Side-chain swaps in a nanobody designed against the methyltransferase RsmD

A protein surface that mixes nonpolar side chains, carboxylates and backbone polar groups poses a problem of desolvation. Covering its nonpolar parts is favorable, but each polar group that loses its water needs a new partner. The surface considered here belongs to the 16S rRNA (guanine(966)-N(2))-methyltransferase RsmD from Gammaproteobacteria, and the binder is a 119-residue nanobody.

Target sequence: MGGQWRGRKLPVPDSPGLRPTTDRVRETLFNWLAPVIVDAQCLDCFAGSGALGLEALSRYAAGATLIEMDRAVSQQLIKNLATLKAGNARVVNSNAMSFLAQKGTPHNIVFVDPPFRRGLLEETINLLEDNGWLA

Starting nanobody: QVQLVESGGGLVQAGGTLKLSCAASGSISSFNRMAWYRQAPGKQRELVASITRSGRTKYADSVKGRFTISKDNAENTLYLRMNSLKPEDTAVYYCKALRLELGPLSPYWGQGTQVTVSS

Folding the sequences together gives this model.
């Protein structure tokens, strides 16, 4: 990770469909986000290992909500947040479609990186806009 | 990046018609969703209408039956046709587009165009 947690290594569960994000891809993305990440409220809809949501927090986002359906992955995310003492984050162990169907609060930056499943991207974007999850 | 520029606003009498345009500096076929928002003085910005890449539309209850959202991918332009205008439709109208980048869903906003409906 870059930012305040540079060089930290965290356990990642070996879960089907969990894909790694390389340091280079993550660094490139967050260099692009640099003008807007500080103090941003972030939502990571398909958190997985938390590569995106944790990087946002490391880069001084105001907060992050990480949605992860897999219980074991979710529990590891909770443990990793505790290790980092990240009080401005929460993990939601839920299906993203079910969670986003509720009335939301605006977020400045929303990550949508779903697993291999057709139609999930478009449905997620519709729920985000329709239910007030985007700033 | 992508720029959105609204036009077509102005002063119109109640019952009148206006057509707003939002010209994009790039291809709108890449946007996952486009929308019109409006903000009246002293009020929060509100969704007026939206359209998905596949053409599915949604409307605020206050404009259903009077307003029509559409897009022209060849002209890279989003439209809002506003019929039967009322004084309460007076607002600055904003074009919004959403595109999935390398992970984040990126919103793009126009600068707005004023619509004033006189009685």
């Amino acid at each position: 990770m870059g930012g305040q947690w540079r060089g930290r290594k965290l356990p990642v569960p070996d879960s089907p469909g969990l894909r790694p994000t390389t340091d280079r891809v993550r660094e490139t993305l967050f260099n692009w986000l640099a003008p807007v990440i500080v103090d941003a409220q972030c939502l990571d809809c398909f958190a997985g290992s938390g590569a995106l949501g944790l990087e946002a927090l490391s880069r001084y986002a105001a907060g992050a909500t990480l949605i992860e359906m897999d219980r074991a992955v979710s529990q590891q995310l909770i443990k990793n947040l505790a290790t980092l003492k990240a009080g401005n984050a929460r993990v939601v162990n839920s299906n993203a479609m079910s969670f986003l169907a509720q009335k939301g609060t605006p977020h400045n930056i929303v990550f949508v990186d779903p697993p291999f499943r057709r139609g999930l991207l478009e449905e997620t974007i519709n729920l985000l806009e329709d239910n007030g999850w985007l700033a | 990046q992508v720029q959105l520029v609204e036009s077509g606003g102005g002063l119109v009498q109640a019952g009148g018609t206006l057509k707003l345009s939002c010209a994009a500096s790039g291809s709108i076929s890449s946007f996952n969703r486009m929308a019109w928002y409006r903000q009246a003085p002293g009020k929060q910005r509100e969704l007026v209408a939206s359209i998905t890449r596949s053409g599915r539309t949604k409307y605020a209850d206050s404009v259903k039956g009077r307003f029509t959202i559409s897009k022209d991918n060849a002209e890279n332009t989003l439209y809002l046709r506003m019929n039967s205008l009322k004084p309460e439709d007076t607002a600055v109208y904003y074009c919004k587009a959403l595109r999935l980048e390398l992970g984040p869903l990126s919103p793009y906003w126009g600068q707005g165009t004023q619509v004033t409906v006189s009685s």

Every structure and effect described here comes from computational prediction rather than measurement. Numbering is sequential along each chain and follows no antibody scheme. Each candidate carries one or two script-chosen swaps, made in the nanobody that is the running best at that point. Initially this is the starting design, which cannot be placed reliably on the target.

Candidate 1. For the F31L variant, the predicted binding affinity declines. The swap replaces an aromatic ring in CDR1, the first binding loop, with a smaller aliphatic group. Neither version has a dependable placement, so no contact accounts for the decline.

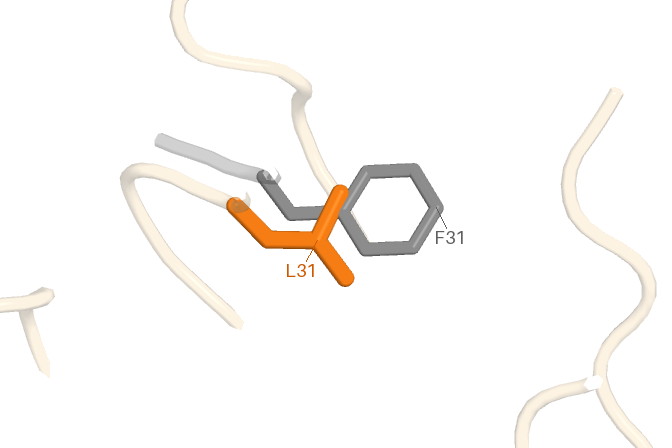
The F31L swap, with no target residue near enough to draw; close-ups show the old side chain in gray, the new one in orange and target residues in blue. Dashes in these pictures mark polar contacts in a single prediction; the text goes by what most predictions agree on, which may be fewer bonds.

Candidate 2. When R56K and K58V are introduced, the modelled complex is weaker. In CDR2, position 56 stays positive, while position 58 trades a long cationic side chain for a short nonpolar one. The lost charge could matter against an acidic surface, but the binding mode remains uncertain and the two swaps cannot be separated.

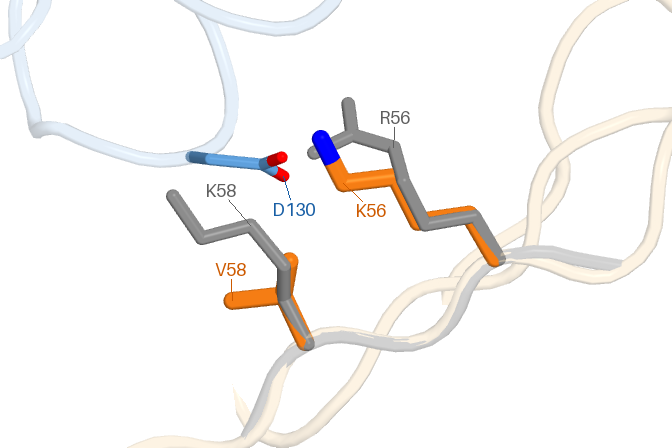
K58V and R56K with target Asp130, the old binder superimposed on the new pose.

Candidate 3. Modelling suggests that R56G with L100F hinders recognition of the target. CDR2 loses a charged side chain and gains backbone freedom, while a CDR3 leucine becomes a larger aromatic residue. Without a trustworthy complex before or after, the cause is unresolved.

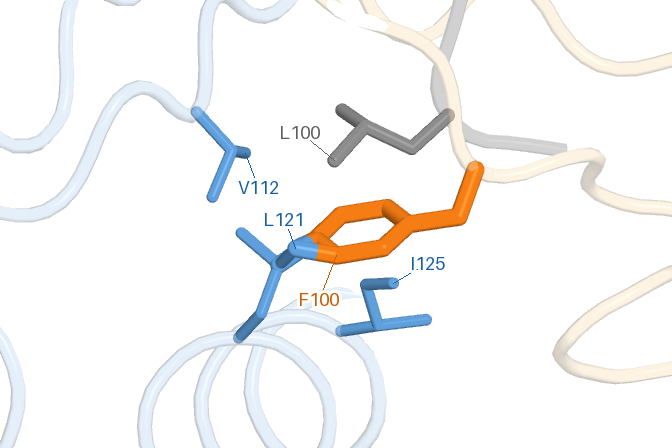
L100F with target Val112, Leu121 and Ile125.

Candidate 4. Versus the running best, the S106N variant is predicted to be the weaker binder. A small hydroxyl side chain in CDR3 becomes a longer amide. Both can form hydrogen bonds, but neither has an identifiable partner on the target.

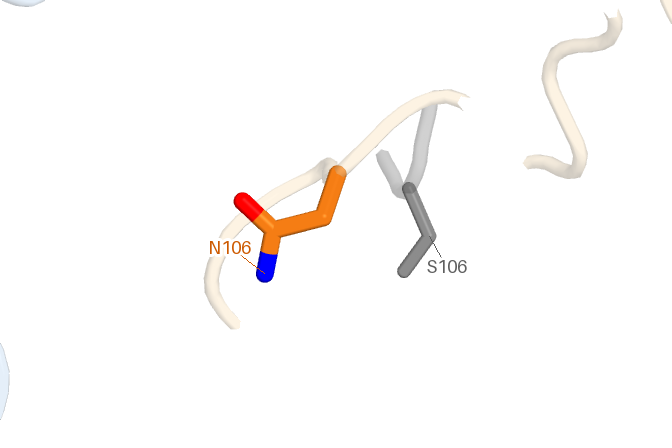
S106N, with the old binder laid onto the new pose and no target residue close enough to draw.

Candidate 5. For the variant with S54M and L98F, the computed affinity falls. Both swaps add nonpolar bulk, in CDR2 and CDR3 respectively. The extra hydrophobic surface does not settle the nanobody in a definite orientation, and neither swap can be blamed individually.

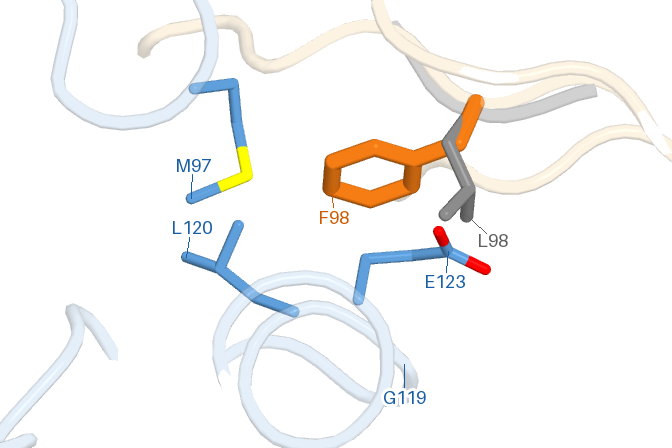
L98F with target Met97, Gly119, Leu120 and Glu123, the old binder overlaid on the new pose.

Candidate 6. When S106G is introduced, the complex is expected to be weaker. Glycine removes the hydroxyl and loosens the CDR3 backbone. Serine thus fares better than both a larger and a smaller replacement, although the placements are too uncertain to show why.

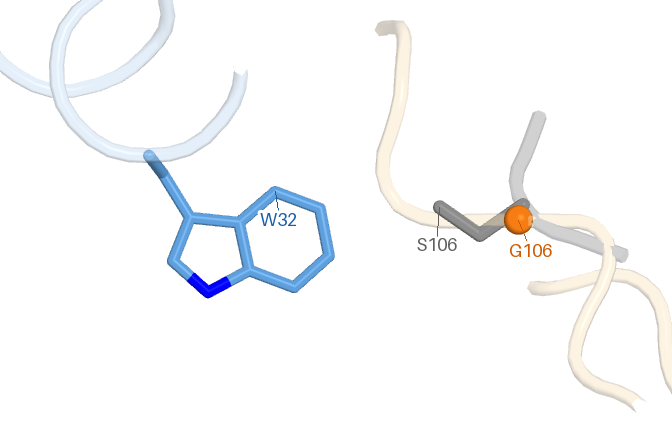
S106G with target Trp32.

Candidate 7. The prediction is that S54R with K96N impairs recognition of the target. Together the swaps move a positive charge from the base of CDR3 to CDR2. Net charge is conserved and so is unlikely to be the cause, but there are no reliable contacts to offer another.

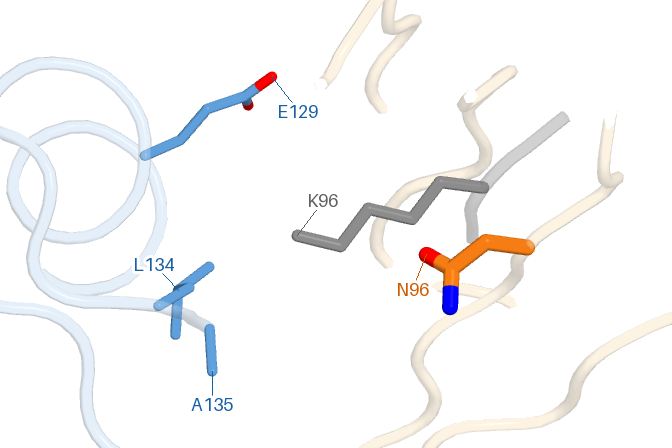
K96N with target Glu129, Leu134 and Ala135.

Candidate 8. Compared with the running best, the L105M variant is modelled as the weaker binder. A branched CDR3 side chain becomes a flexible thioether of similar size. Shape may therefore matter here, though the docking is again unresolved. The starting design remains the running best.

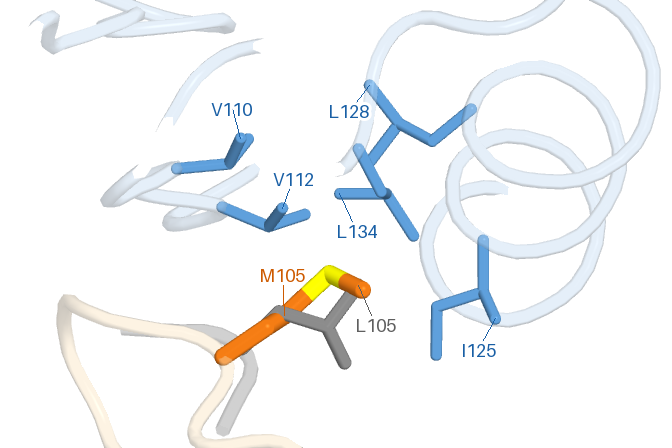
L105M with target Val110, Val112, Ile125, Leu128 and Leu134.

Candidate 9. For the M34I variant, the predicted affinity improves greatly. The nanobody now takes a well-defined position on the target, yet its Ile34, in CDR1, makes no consistent contact there. This position usually faces the core of a nanobody, so the stiffer, beta-branched isoleucine may act indirectly by supporting the binding loops. M34I is carried forward in the new running best.

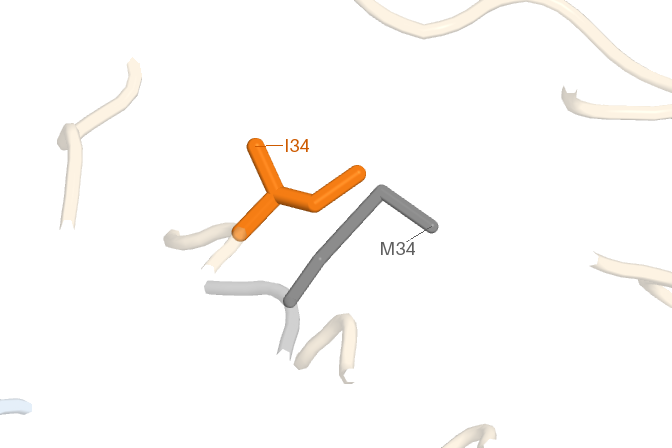
M34I, with no target residue close enough to draw.

Candidate 10. When L98Y and G103A are introduced, the computed complex is far weaker. In CDR3 of the running best, Leu98 lies against target Ile125, Glu129 and Leu134, and Gly103 forms a main-chain hydrogen bond with the backbone of target Val112. After the swaps, the nanobody no longer has a reliable placement. Added bulk may disturb the fit of the loop, but this pair alone does not show which position is responsible.

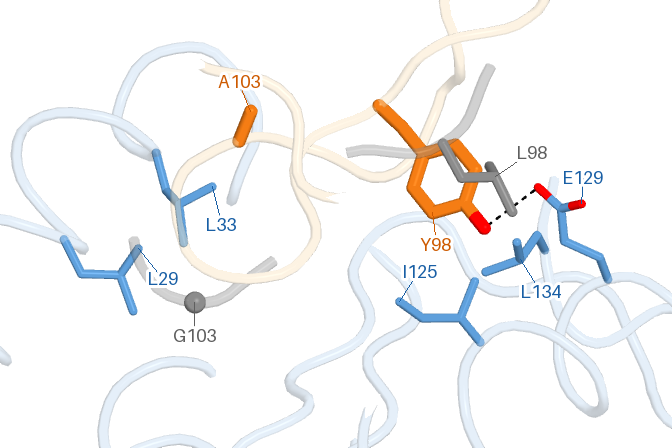
L98Y and G103A with target Leu29, Leu33, Ile125, Glu129 and Leu134.

Candidate 11. Modelling suggests that R53S with P104L greatly enhances recognition of the target. In CDR3, Pro104 touches only target Leu29, whereas Leu104 reaches target Leu29, Leu33 and Phe111. The nearby binder Leu102 also gains contact with target Val25 and Thr28. In CDR2, position 53 only grazes target Glu122 as either arginine or serine, and the backbone of binder Ser54 loses a hydrogen bond to that glutamate. Fuller burial of the nonpolar patch is the likeliest explanation, although neither swap is tested alone. Both join M34I in the running best.

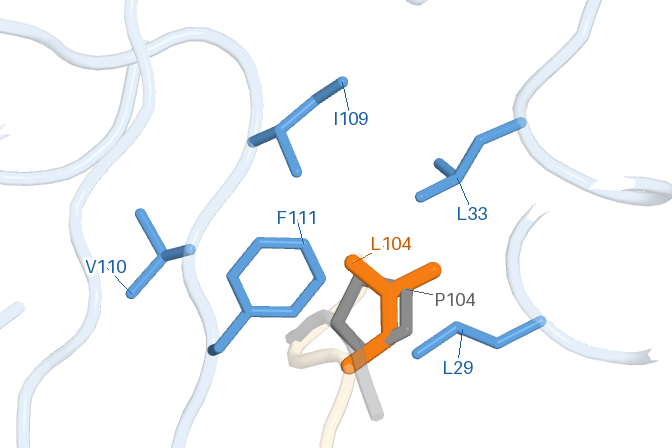
P104L with target Leu29, Leu33, Ile109, Val110 and Phe111.

Candidate 12. Versus the running best, the variant with E101T and G103F is predicted to bind about equally well. CDR3 position 101 rests on target Trp32 as either glutamate or threonine. Binder Phe103 keeps the backbone hydrogen bond with target Val112 and adds contacts with target Val25, Leu52 and Asp113, while binder Leu102 loses touch with Val25. The gains and the loss may offset each other, and the backbone pairing evidently does not require glycine. Neither swap is kept.

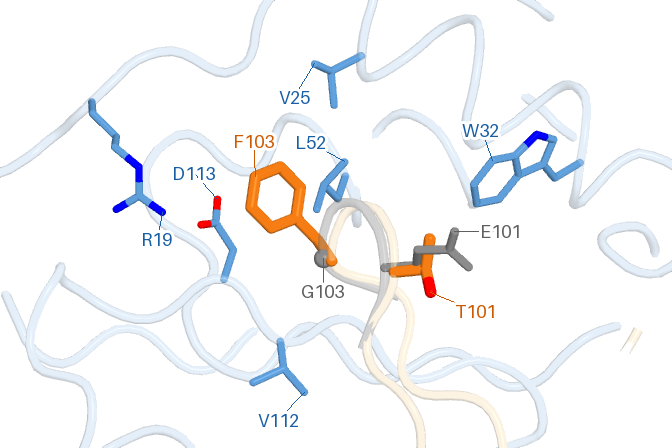
G103F and E101T with target Arg19, Val25, Trp32, Leu52, Val112 and Asp113.

Candidate 13. For the variant with R33S and L102M, the expected affinity declines. In CDR1, Arg33 hydrogen-bonds to target Asn126, lies along Glu129 and forms a salt bridge with Asp130. Serine offers only a hydrogen bond to target Glu129, and binder Lys96 loses its packing against that residue. In CDR3, Met102 retains the contacts of leucine with target Val25, Thr28 and Trp32 and adds Leu29. Removing a long cation from an acidic patch is the more plausible cause, though the methionine may contribute.

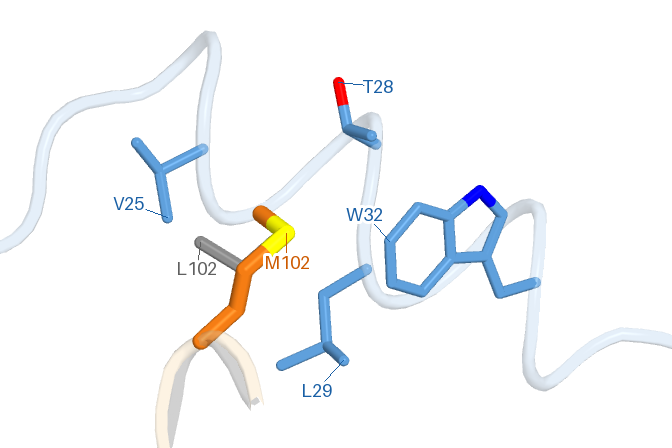
L102M with target Val25, Thr28, Leu29 and Trp32.

Candidate 14. When K96R and L105I are introduced, the modelled complex is about as tight as before. Arginine at the base of CDR3 reproduces the packing and salt bridge of lysine with target Glu129. Binder Ile105 keeps the backbone hydrogen bond with target Val110 and the contacts with Ile125 and Leu134, but leans on Val110 instead of Val112. These conservative swaps appear to preserve the relevant chemistry, and the running best is unchanged.

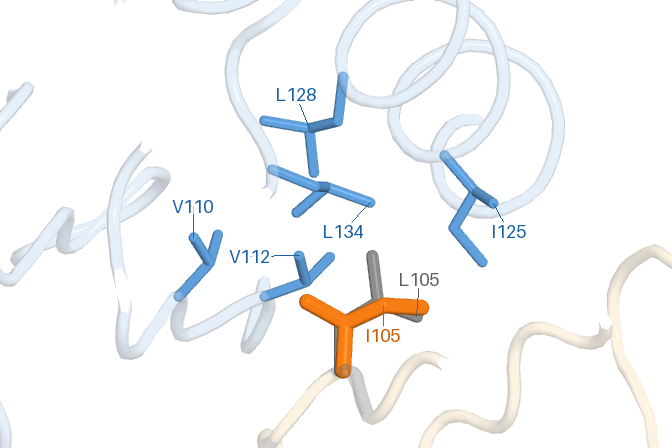
L105I with target Val110, Val112, Ile125, Leu128 and Leu134.

Candidate 15. The prediction is that T52R with K96R has little effect on recognition of the target. In CDR2, Thr52 both touches and hydrogen-bonds to target Glu122, whereas Arg52 gives up the bond and lies against target Glu122 and Asn126. Binder Arg96 keeps the salt bridge with target Glu129 and adds a hydrogen bond to the backbone of target Ala135, while binder Pro107 meets target Leu134. The new contacts may merely compensate for the lost bond. These swaps are not carried forward.

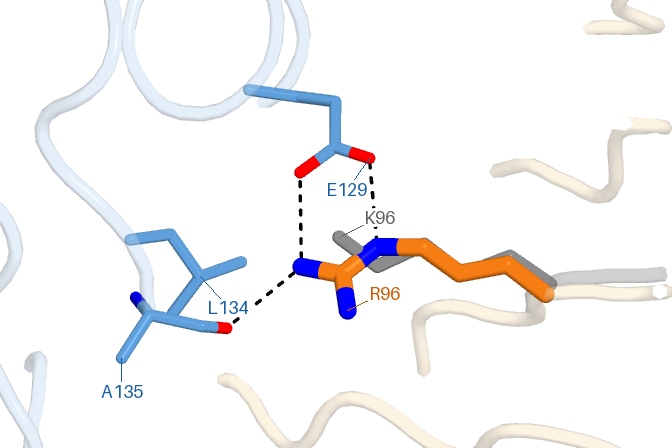
K96R with target Glu129, Leu134 and Ala135.

Candidate 16. Against the running best, the L98Y variant is computed to be a far weaker binder. Tyrosine touches target Glu129 and Leu134, just as leucine does, but other contacts shift. Binder Lys96 loses its packing against target Glu129, binder Arg33 gains a salt bridge with Glu129 and contact with target Ile125, and binder Leu102 exchanges target Val25 for Leu29. These shifts do not readily explain so large a loss, and one possibility is that the rigid ring fits poorly where CDR3 meets the target helix. Because this swap is made alone, it suggests that tyrosine could also account for the outcome of candidate 10.

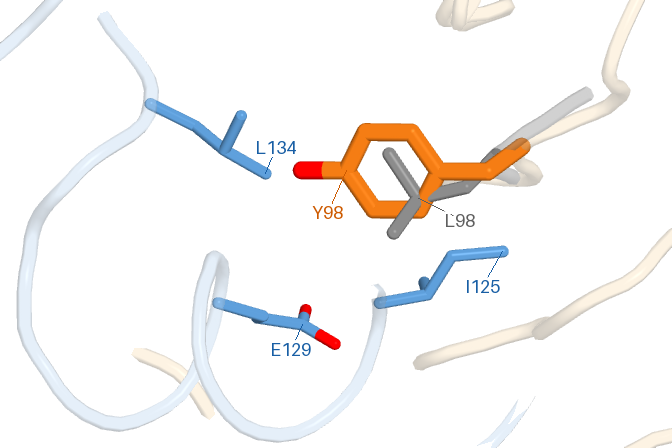
L98Y with target Ile125, Glu129 and Leu134.

Candidate 17. For the variant with L100M and L104F, the predicted affinity drops sharply. In CDR3, Leu100 spans target Val112 and Leu121, whereas methionine reaches only Val112. Binder Phe104 still meets target Leu29 and Leu33 but contacts Ile109 in place of Phe111. Binder Leu105 also loses target Val112, while binder Leu102 gains target Leu29. Both new residues are nonpolar, so the loss probably reflects shape, although it cannot be assigned to either swap.

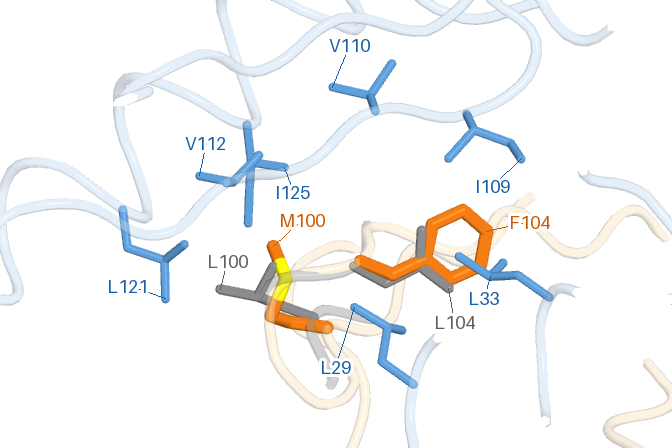
L104F and L100M with target Leu29, Leu33, Ile109, Val110, Val112, Leu121 and Ile125.

Candidate 18. When S54T and E101T are introduced, the predicted strength of the complex is essentially no different. In CDR2, Thr54 retains a hydroxyl and the hydrogen bond to target Glu122. In CDR3, Thr101 rests on target Trp32 as glutamate does, which again suggests that this contact needs no negative charge. The running best stays as it is.

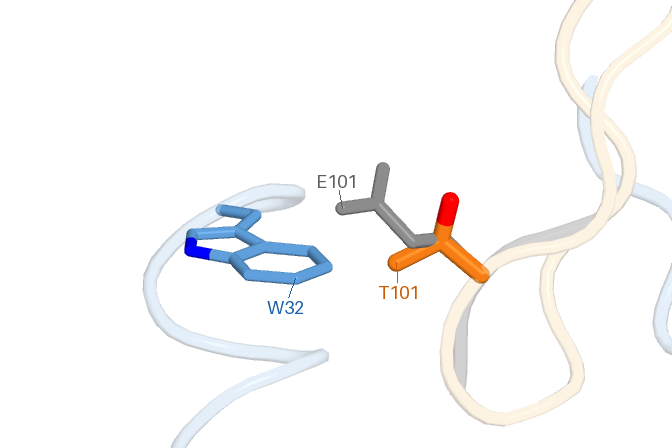
E101T with target Trp32.

The best design overall is candidate 11, which carries M34I, R53S and P104L. It has a confidently modelled interface and is predicted to bind far better than the starting nanobody.

Final nanobody: QVQLVESGGGLVQAGGTLKLSCAASGSISSFNRIAWYRQAPGKQRELVASITSSGRTKYADSVKGRFTISKDNAENTLYLRMNSLKPEDTAVYYCKALRLELGLLSPYWGQGTQVTVSS

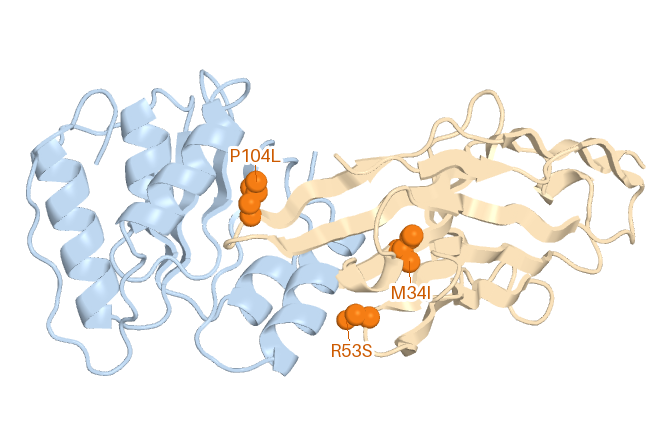
The whole final complex, with the target in pale blue, the binder in pale orange and the side chains changed by M34I, R53S and P104L as orange spheres.

The predictions favor a binder whose CDR3 pairs with the target backbone and surrounds that pairing with aliphatic side chains. Binder positions 103 and 105 make main-chain hydrogen bonds with target Val112 and Val110, respectively. Binder Leu102 and Leu104 cover target Val25, Thr28, Leu29, Trp32, Leu33 and Phe111, while binder Leu98, Leu100 and Leu105 between them cover target Val112, Leu121, Ile125 and Leu134. Away from the contact surface, isoleucine is strongly preferred to methionine at binder position 34.

Along the acidic helix of the target, the predictions favor cations and hydrogen-bond donors. Binder Arg33 and Lys58 pair with target Asp130, binder Lys96 and the framework residue Tyr37 engage target Glu129, and small hydroxyl residues at binder positions 52 and 54 meet target Glu122. Within the pairs tested, the binder accepts Arg52, Thr54, Arg96, Thr101, Phe103 and Ile105 without clear gain or loss.

The clearest thing to avoid is tyrosine at binder position 98. Evidence from paired swaps also argues against removing the positive charges at 33, 58 or 96, and against combining methionine at 100 with phenylalanine at 104. At binder positions 98, 100 and 104, the predictions favor leucine, and no candidate that places an aromatic ring there does as well as the design it is made from.